Changing a nanobody against the HicA toxin

The binder covers a patch of HicA, the toxin of a Nitratiruptor toxin-antitoxin pair, where two helices give way to loops and hydrophobic side chains lie beside a charged turn. All structures and outcomes here are computed, so real binding may differ.

Target sequence: MGLHKLQKKLEKIFSHPIPANLDWRGVENLLKHLGFTVEYTKKNHIKVIDKEGKELLLIVHNHEINSKEEITKLKHFLQEHGITDQIKL

Starting nanobody: QVQLVESGGGSVQAGGSLRLSCAASGYTFSILTYGWFRQAPGKEREGVAALSVLGGRTYYADSVKGRFTVSLDNAKNTVYLQMNSLKPEDTALYYCAAVRALPTSGLTVSVYDYWGQGTQVTVSA

A model of the two together, with the target as the first chain:
Amino acid sequence: MGLHKLQKKLEKIFSHPIPANLDWRGVENLLKHLGFTVEYTKKNHIKVIDKEGKELLLIVHNHEINSKEEITKLKHFLQEHGITDQIKL
Amino acid sequence: QVQLVESGGGSVQAGGSLRLSCAASGYTFSILTYGWFRQAPGKEREGVAALSVLGGRTYYADSVKGRFTVSLDNAKNTVYLQMNSLKPEDTALYYCAAVRALPTSGLTVSVYDYWGQGTQVTVSA
Repeated sequence: MGLHKLQKKLEKIFSHPIPANLDWRGVENLLKHLGFTVEYTKKNHIKVIDKEGKELLLIVHNHEINSKEEITKLKHFLQEHGITDQIKL
Repeated sequence: QVQLVESGGGSVQAGGSLRLSCAASGYTFSILTYGWFRQAPGKEREGVAALSVLGGRTYYADSVKGRFTVSLDNAKNTVYLQMNSLKPEDTALYYCAAVRALPTSGLTVSVYDYWGQGTQVTVSA
């Protein structure tokens, strides 16, 4: 079901060791479920925007977030919004 | 569409208590944050308390910490504001608000999309 897949994606984002890759479609679905706006600004560039106008910039190649550095940015952005793998969706 | 209806306002003497209710109806399934705001005559609307539906995180204005408690009954789609140790400066029109998002603080007016009509709270000395 959809929430179960979103829950697994959230758990993967917070896993140890930090993943080297994440499927973007799953991450995008999670972010939209959490009420973030996702914009495609130019090729491979993604802007994630909260209701306060705070932005996260991500690079997505071949439908994936391909680096631990980018995934760490995503993790920290979620933490700033009170979201960790401890949250049940 | 989401409708929010506040109730429980009234007049009390300083030191008293009131419990406000906000019944949410309509497409409430994806509401992620509820907030309580207040507006006294001649003043701007200000955040009082807020609650994130995911994880139950709460936020309070400094002026009400320790005296007010926000809570949610998910089964009833009803948000409460328990107001204890009321002071004359708490006198205001109190509003319930909701949004389908997770702000970093729930006390900012501009992040909320849905608003109730308000319920008056008057605290006499």

Numbering runs sequentially along each chain, without an antibody numbering scheme. Every change is made in the binder and judged against the parent sequence, the best design so far.

1. Binder L102, in CDR3, rests on target L34 and I83. Briefly: L102W and binding? It is predicted to impair it severely. Tryptophan keeps those contacts, reaches target H81 and I87, and hydrogen bonds to the H81 backbone. Despite these gains, its rigid ring may be too bulky to sit comfortably.

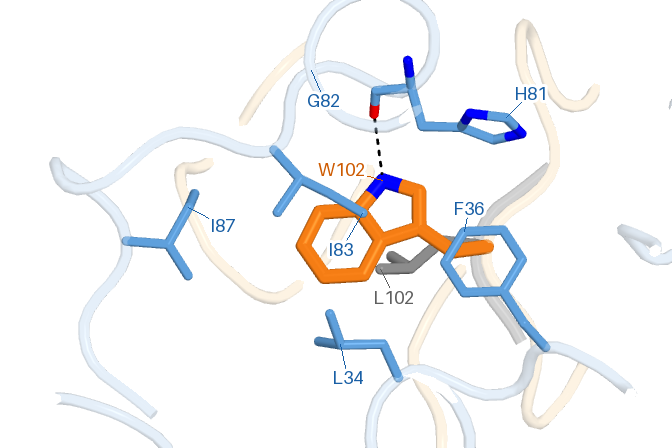
L102W beside target L34, H81, I83 and I87, with the old side chain gray, the new one orange and the target's residues blue. Here and below, any dashes link polar atoms that lie close in one sampled model; some don't hold up in repeat predictions, and the text doesn't count them.

2. Binder G55, in CDR2, only grazes target I87. What does G55H do to binding? It is expected to impair it. Histidine lies against target G82 and hydrogen bonds to the H81 backbone, while binder L54 meets target I87. Fitting a ring so close to the target's backbone may cost more than these contacts return.

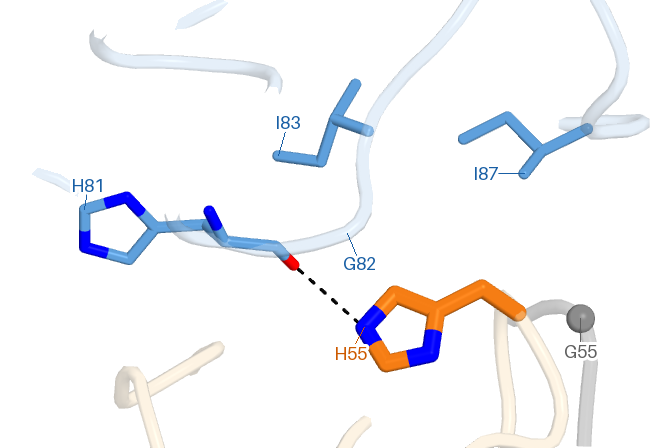
G55H near target H81, G82, I83 and I87.

3. Binder L54 touches target L89, T104 hydrogen bonds to target E52 and K54, and D113 forms a salt bridge with target K51. What happens with L54W+T104K+D113G? Predicted binding deteriorates sharply, and no reliable pose emerges. Losing the threonine hydroxyl and the salt bridge could explain this, but the changes cannot be separated.

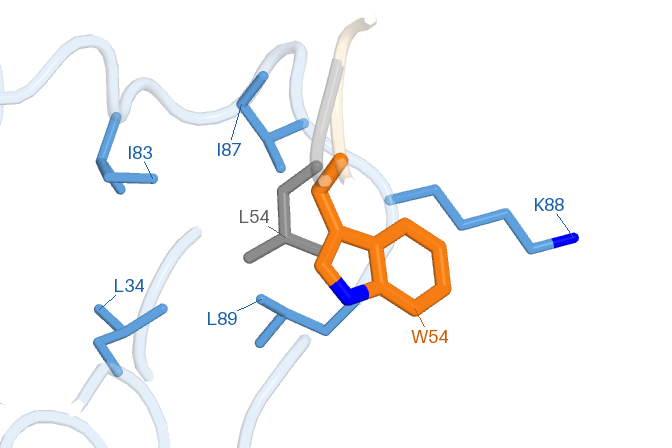
L54W, laid onto the parent's pose, near target I87, K88 and L89.

4. Binder L102 still sits against target L34 and I83. Does L102F leave binding unchanged? No, predicted binding goes down. Phenylalanine touches the same residues, so the contacts do not explain the drop. A flat ring may fit less well than branched leucine.

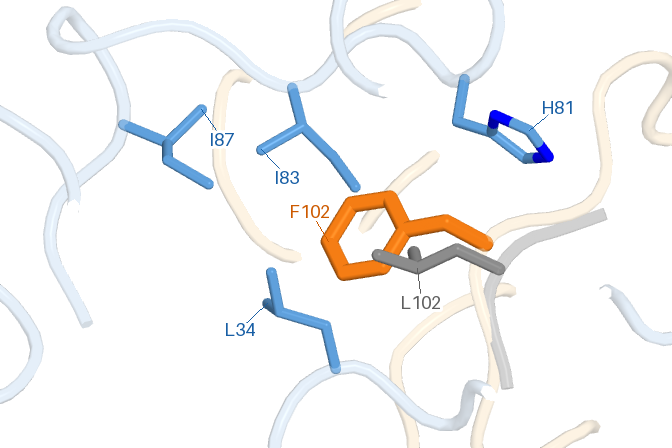
L102F beside target L34, H81 and I83.

5. Binder L32, in CDR1, leans on target L34. Is L32K an upgrade or a downgrade? A predicted downgrade. Lysine touches target H33 and L34 and hydrogen bonds to the H33 backbone. Binder L102 gains target F36 and H81, while T104 stops packing against target K54. A charged side chain is probably a poorer neighbor for the target's leucine.

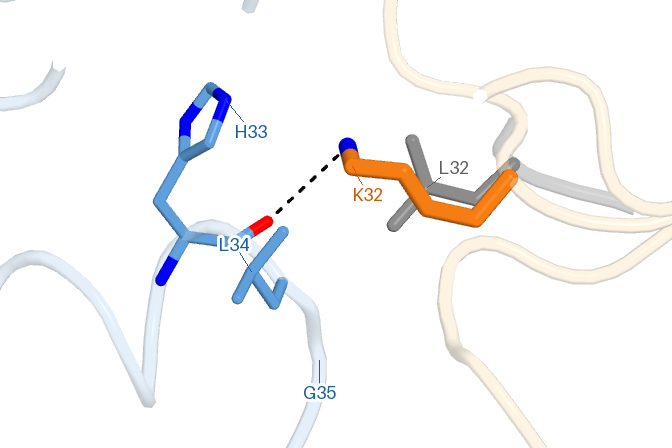
L32K beside target H33, L34 and G35.

6. Binder G55 brushes target I87, A101 lies against target G35 and K51, and D113 pairs with that lysine. Briefly: G55I+A101S+D113H and binding? The predicted loss is large, with no dependable pose. Crowding at position 55 and removal of the acidic partner for target K51 are both plausible causes.

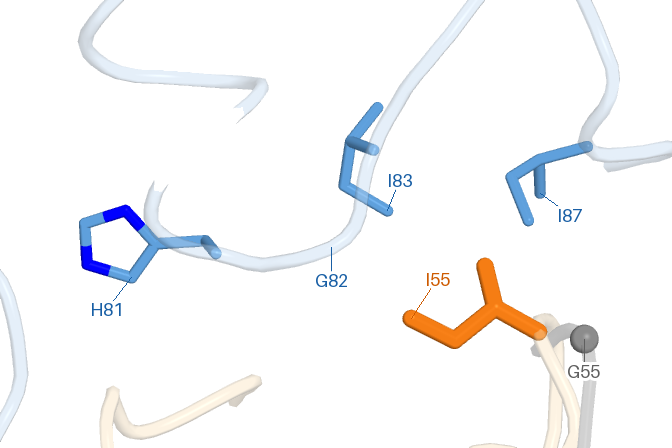
G55I, laid onto the parent's pose, near target H81, G82 and I87.

7. In CDR3, R100 skims target G35, L102 contacts target L34 and I83, and V111 touches target K51. What does R100H+L102N+V111Q do to binding? It is expected to impair it greatly, and the complex cannot be placed with confidence. Polar amides replace hydrophobic side chains, which may be the trouble, though no single change is isolated.

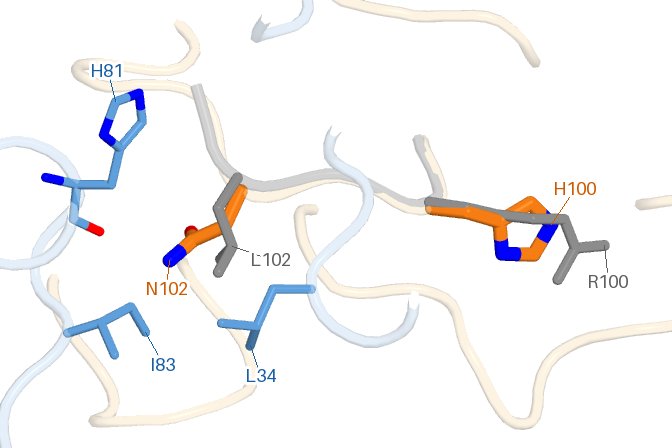
L102N and R100H, laid onto the parent's pose, near target L34, H81 and I83.

8. Binder A101 meets target G35 and K51, L102 meets target L34 and I83, and T104 hydrogen bonds to target E52 and K54. What happens with A101S+L102G+T104V? Predicted binding falls steeply, leaving no trustworthy pose. Glycine removes the leucine's packing and valine lacks threonine's hydroxyl, so hydrophobic and polar contacts may fail together.

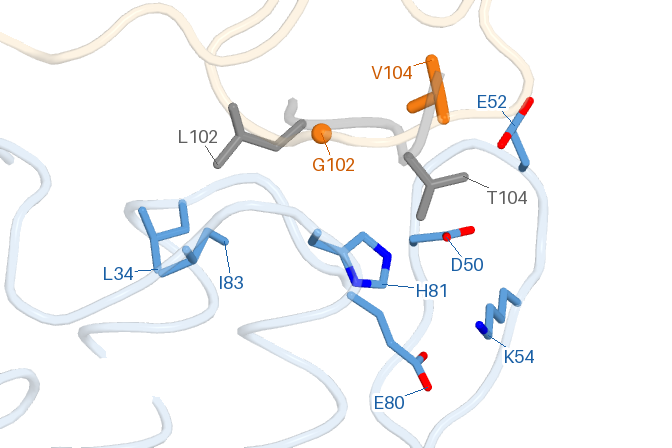
T104V and L102G near target L34, E52, K54, H81 and I83.

9. Binder G55 makes only glancing contact with target I87. Does G55S leave binding unchanged? No, predicted binding goes up. Serine settles against target G82, binder L54 reaches target I87, and L102 adds target F36 and H81, although T104 loses its packing on target K54. A small side chain seems to fill a space that histidine crowds. This design becomes the parent sequence.

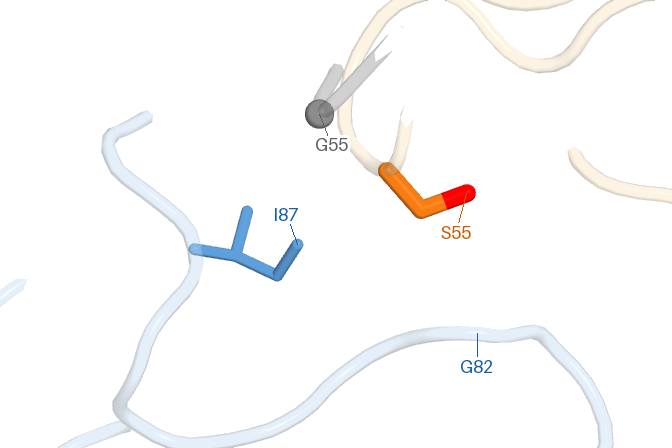
G55S beside target G82 and I87.

10. Binder A101 touches target G35 and K51, L102 nestles among target L34, F36, H81 and I83, and T108 grazes target E52. Is A101Q+L102T+T108G an upgrade or a downgrade? A computed downgrade. Glutamine hydrogen bonds to the backbone of target G35 and K51, but threonine retains only target I83, and glycine makes no lasting contact. The lost packing at 102 may outweigh the new bonds, though the effects are entangled.

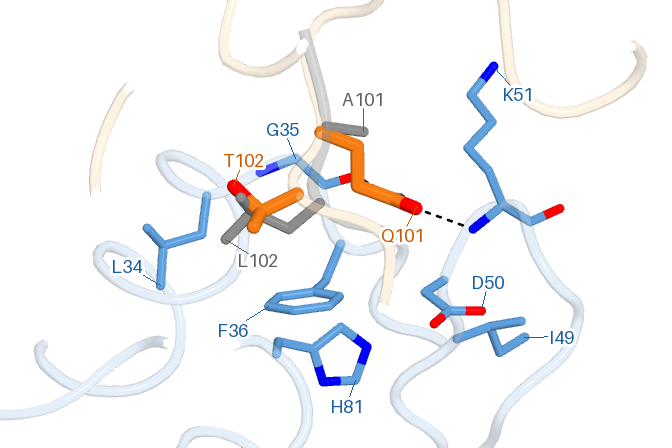
A101Q and L102T near target L34, G35, F36, K51 and H81.

11. The backbone of binder G106 hydrogen bonds to target E52. Briefly: G106A and binding? It is predicted to impair it. That bond disappears, binder S55 and R57 leave target G82, and A101 leaves target G35. Glycine probably permits a CDR3 turn that even a methyl group disturbs.

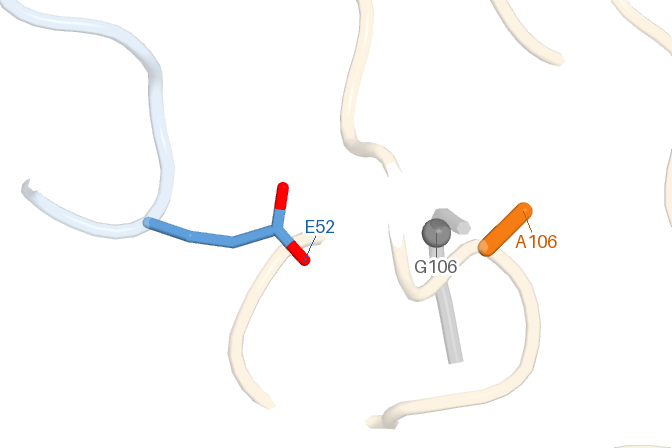
G106A near target E52.

12. Binder L54 rests on target I83 and I87, A101 on target G35 and K51, and L102 on the patch around target L34. What does L54E+A101I+L102F do to binding? It is expected to impair it severely, with no credible pose. L102F was already unfavorable alone, and a charge beside isoleucines or extra bulk at 101 could add to the cost.

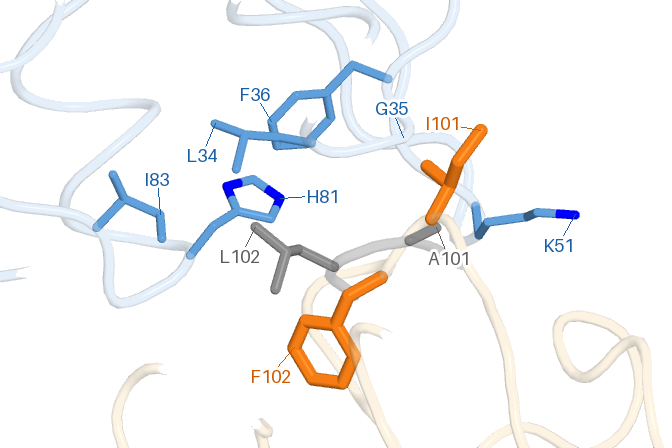
L102F and A101I, laid onto the parent's pose, near target L34, G35, K51 and I83.

13. Binder L102 contacts target L34, F36, H81 and I83. What happens with L102Y? Predicted binding deteriorates sharply. Tyrosine keeps only L34 and I83. Binder R100 gains a hydrogen bond to the target H33 backbone, but L54, S55 and A101 all lose contacts. As with the other aromatics, the ring appears to fit poorly, here perhaps shifting the neighboring loops.

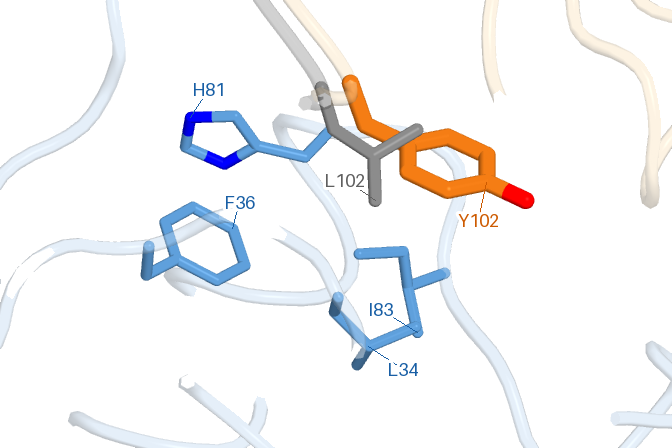
L102Y beside target L34, F36, H81 and I83.

14. Binder L32 lies against target L34. Does L32I leave binding unchanged? No, predicted binding goes down. Isoleucine keeps the contact, and binder R57 and R100 gain hydrogen bonds to the target's backbone, while A101 loses target G35. The contacts give no clear explanation, but leucine's shape may matter as well as its hydrophobicity.

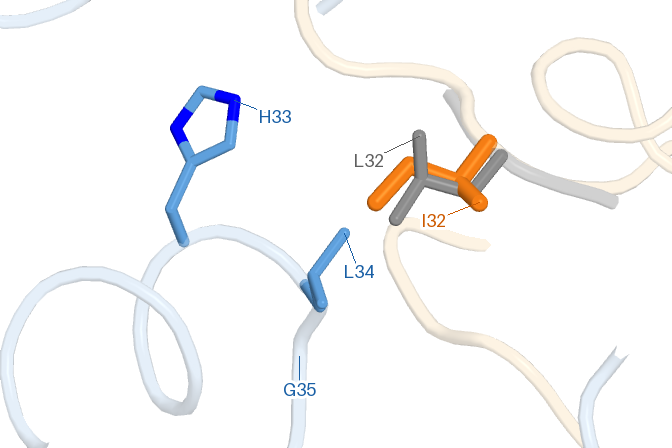
L32I beside target H33, L34 and G35.

15. Binder L102 fills the space between target L34, F36, H81 and I83. Is L102A an upgrade or a downgrade? A predicted downgrade. Alanine scarcely reaches those residues, binder L54 and S55 lose contacts, and G106 loses its bond to target E52. A methyl group is probably too small to steady the interface.

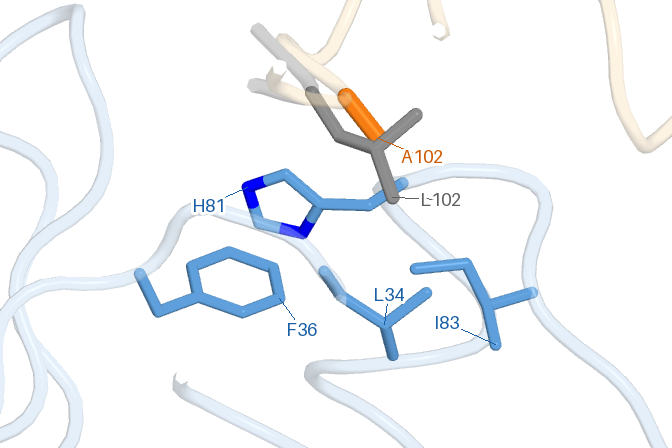
L102A beside target L34, F36, H81 and I83.

16. Binder P103 sits against target E52. Briefly: P103L and binding? It is predicted to improve it. Leucine keeps that contact and binder V99 packs against target K51, though L54 leaves target I83. Leucine may cover the glutamate's carbon stem better, or free the backbone from proline's constraint. The parent sequence now carries P103L too.

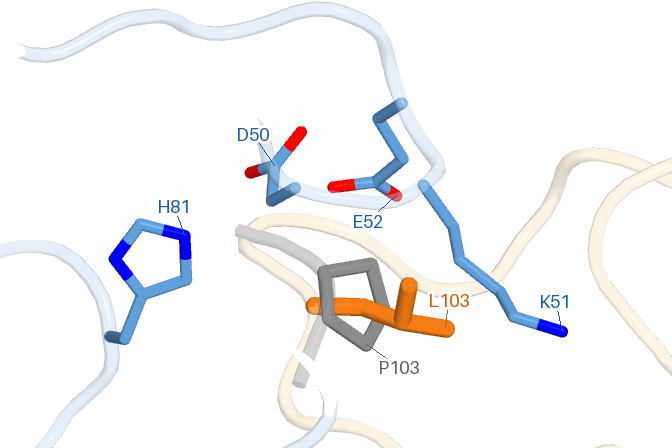
P103L near target D50, K51, E52 and H81.

17. Binder F29 touches target L3, R100 grazes target L34 and G35, and V111 contacts target K51 and E52. What does F29D+R100N+V111A do to binding? It is expected to enhance it. Aspartate makes no steady contact, asparagine stays peripheral, and alanine keeps only K51. Binder L54 loses target L89, but L103 reaches target K51, and the S105 side chain and L107 backbone hydrogen bond to target E52. CDR3 may close more snugly around the glutamate, though no one change can be credited. All three join the parent sequence.

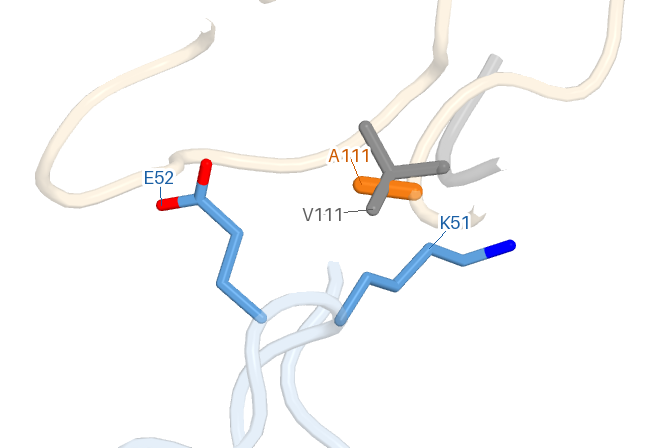
V111A beside target K51 and E52.

18. Binder L103 lies along target K51 and E52. What happens with L103R? Predicted binding deteriorates greatly, and no reliable pose is found. Although the glutamate might seem a good partner, arginine could repel the lysine or disrupt the loop's hydrogen bonds.

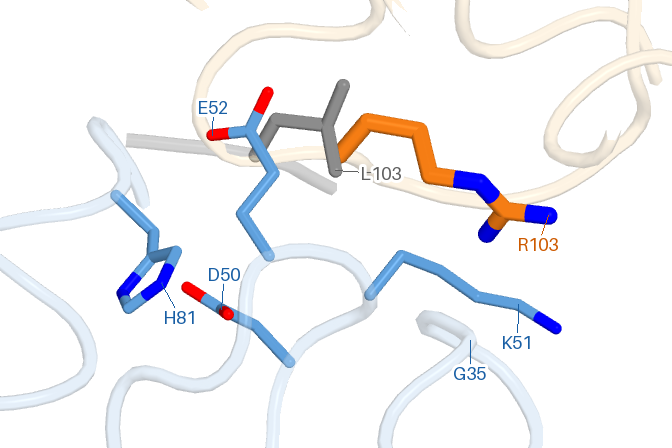
L103R near target D50, K51, E52 and H81.

19. Binder L32 still rests on target L34. Does L32N leave binding unchanged? No, predicted binding goes far down. Asparagine trades the packing for a hydrogen bond to the L34 backbone, and binder R57 bonds to the target E80 backbone, but binder L107 and T108 lose their backbone bonds to target E52. Leucine's fit here probably helps position CDR3 as well.

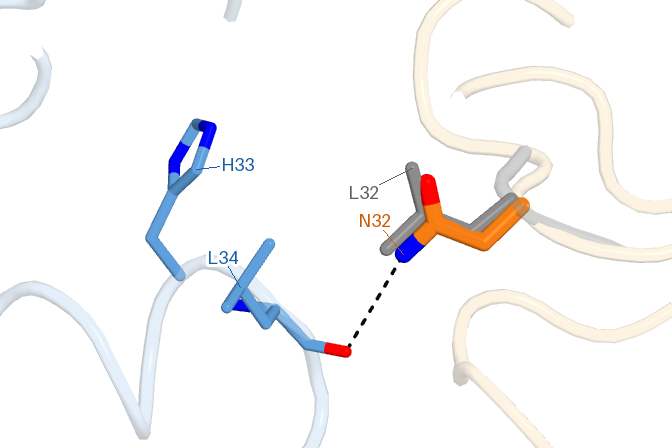
L32N beside target H33 and L34.

The best design is number 17, which carries F29D+G55S+R100N+P103L+V111A. It has a confidently modelled interface and is predicted to bind far better than the starting nanobody.

Final sequence: QVQLVESGGGSVQAGGSLRLSCAASGYTDSILTYGWFRQAPGKEREGVAALSVLSGRTYYADSVKGRFTVSLDNAKNTVYLQMNSLKPEDTALYYCAAVNALLTSGLTVSAYDYWGQGTQVTVSA

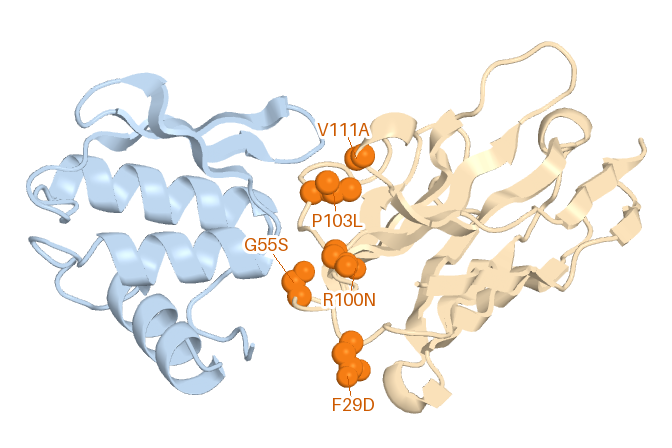
The final complex, with the target pale blue, the binder pale orange and the side chains that differ from the start as orange spheres.

The predictions favor a binder that joins the target's hydrophobic patch to its charged turn. Leucine at binder 102 fits among target L34, F36, H81 and I83, where aromatics and alanine fare worse. Leucine at binder 32 also covers target L34, and outperforms lysine, isoleucine and asparagine. In CDR2, a small serine at 55 suits target G82, while binder L54 rests on target I87.

At the turn, the modelled binder surrounds target E52 with backbone hydrogen bonds from residues 104 to 108 and the hydroxyls of T104, S105 and T108. The predictions favor glycine at 106 and leucine at 103, against target K51 and E52. Binder A101, A111 and the acidic D113 also meet target K51, though none is tested alone. They argue against rings at 55 or 102, arginine at 103, and giving up well-fitted leucine packing for an extra hydrogen bond.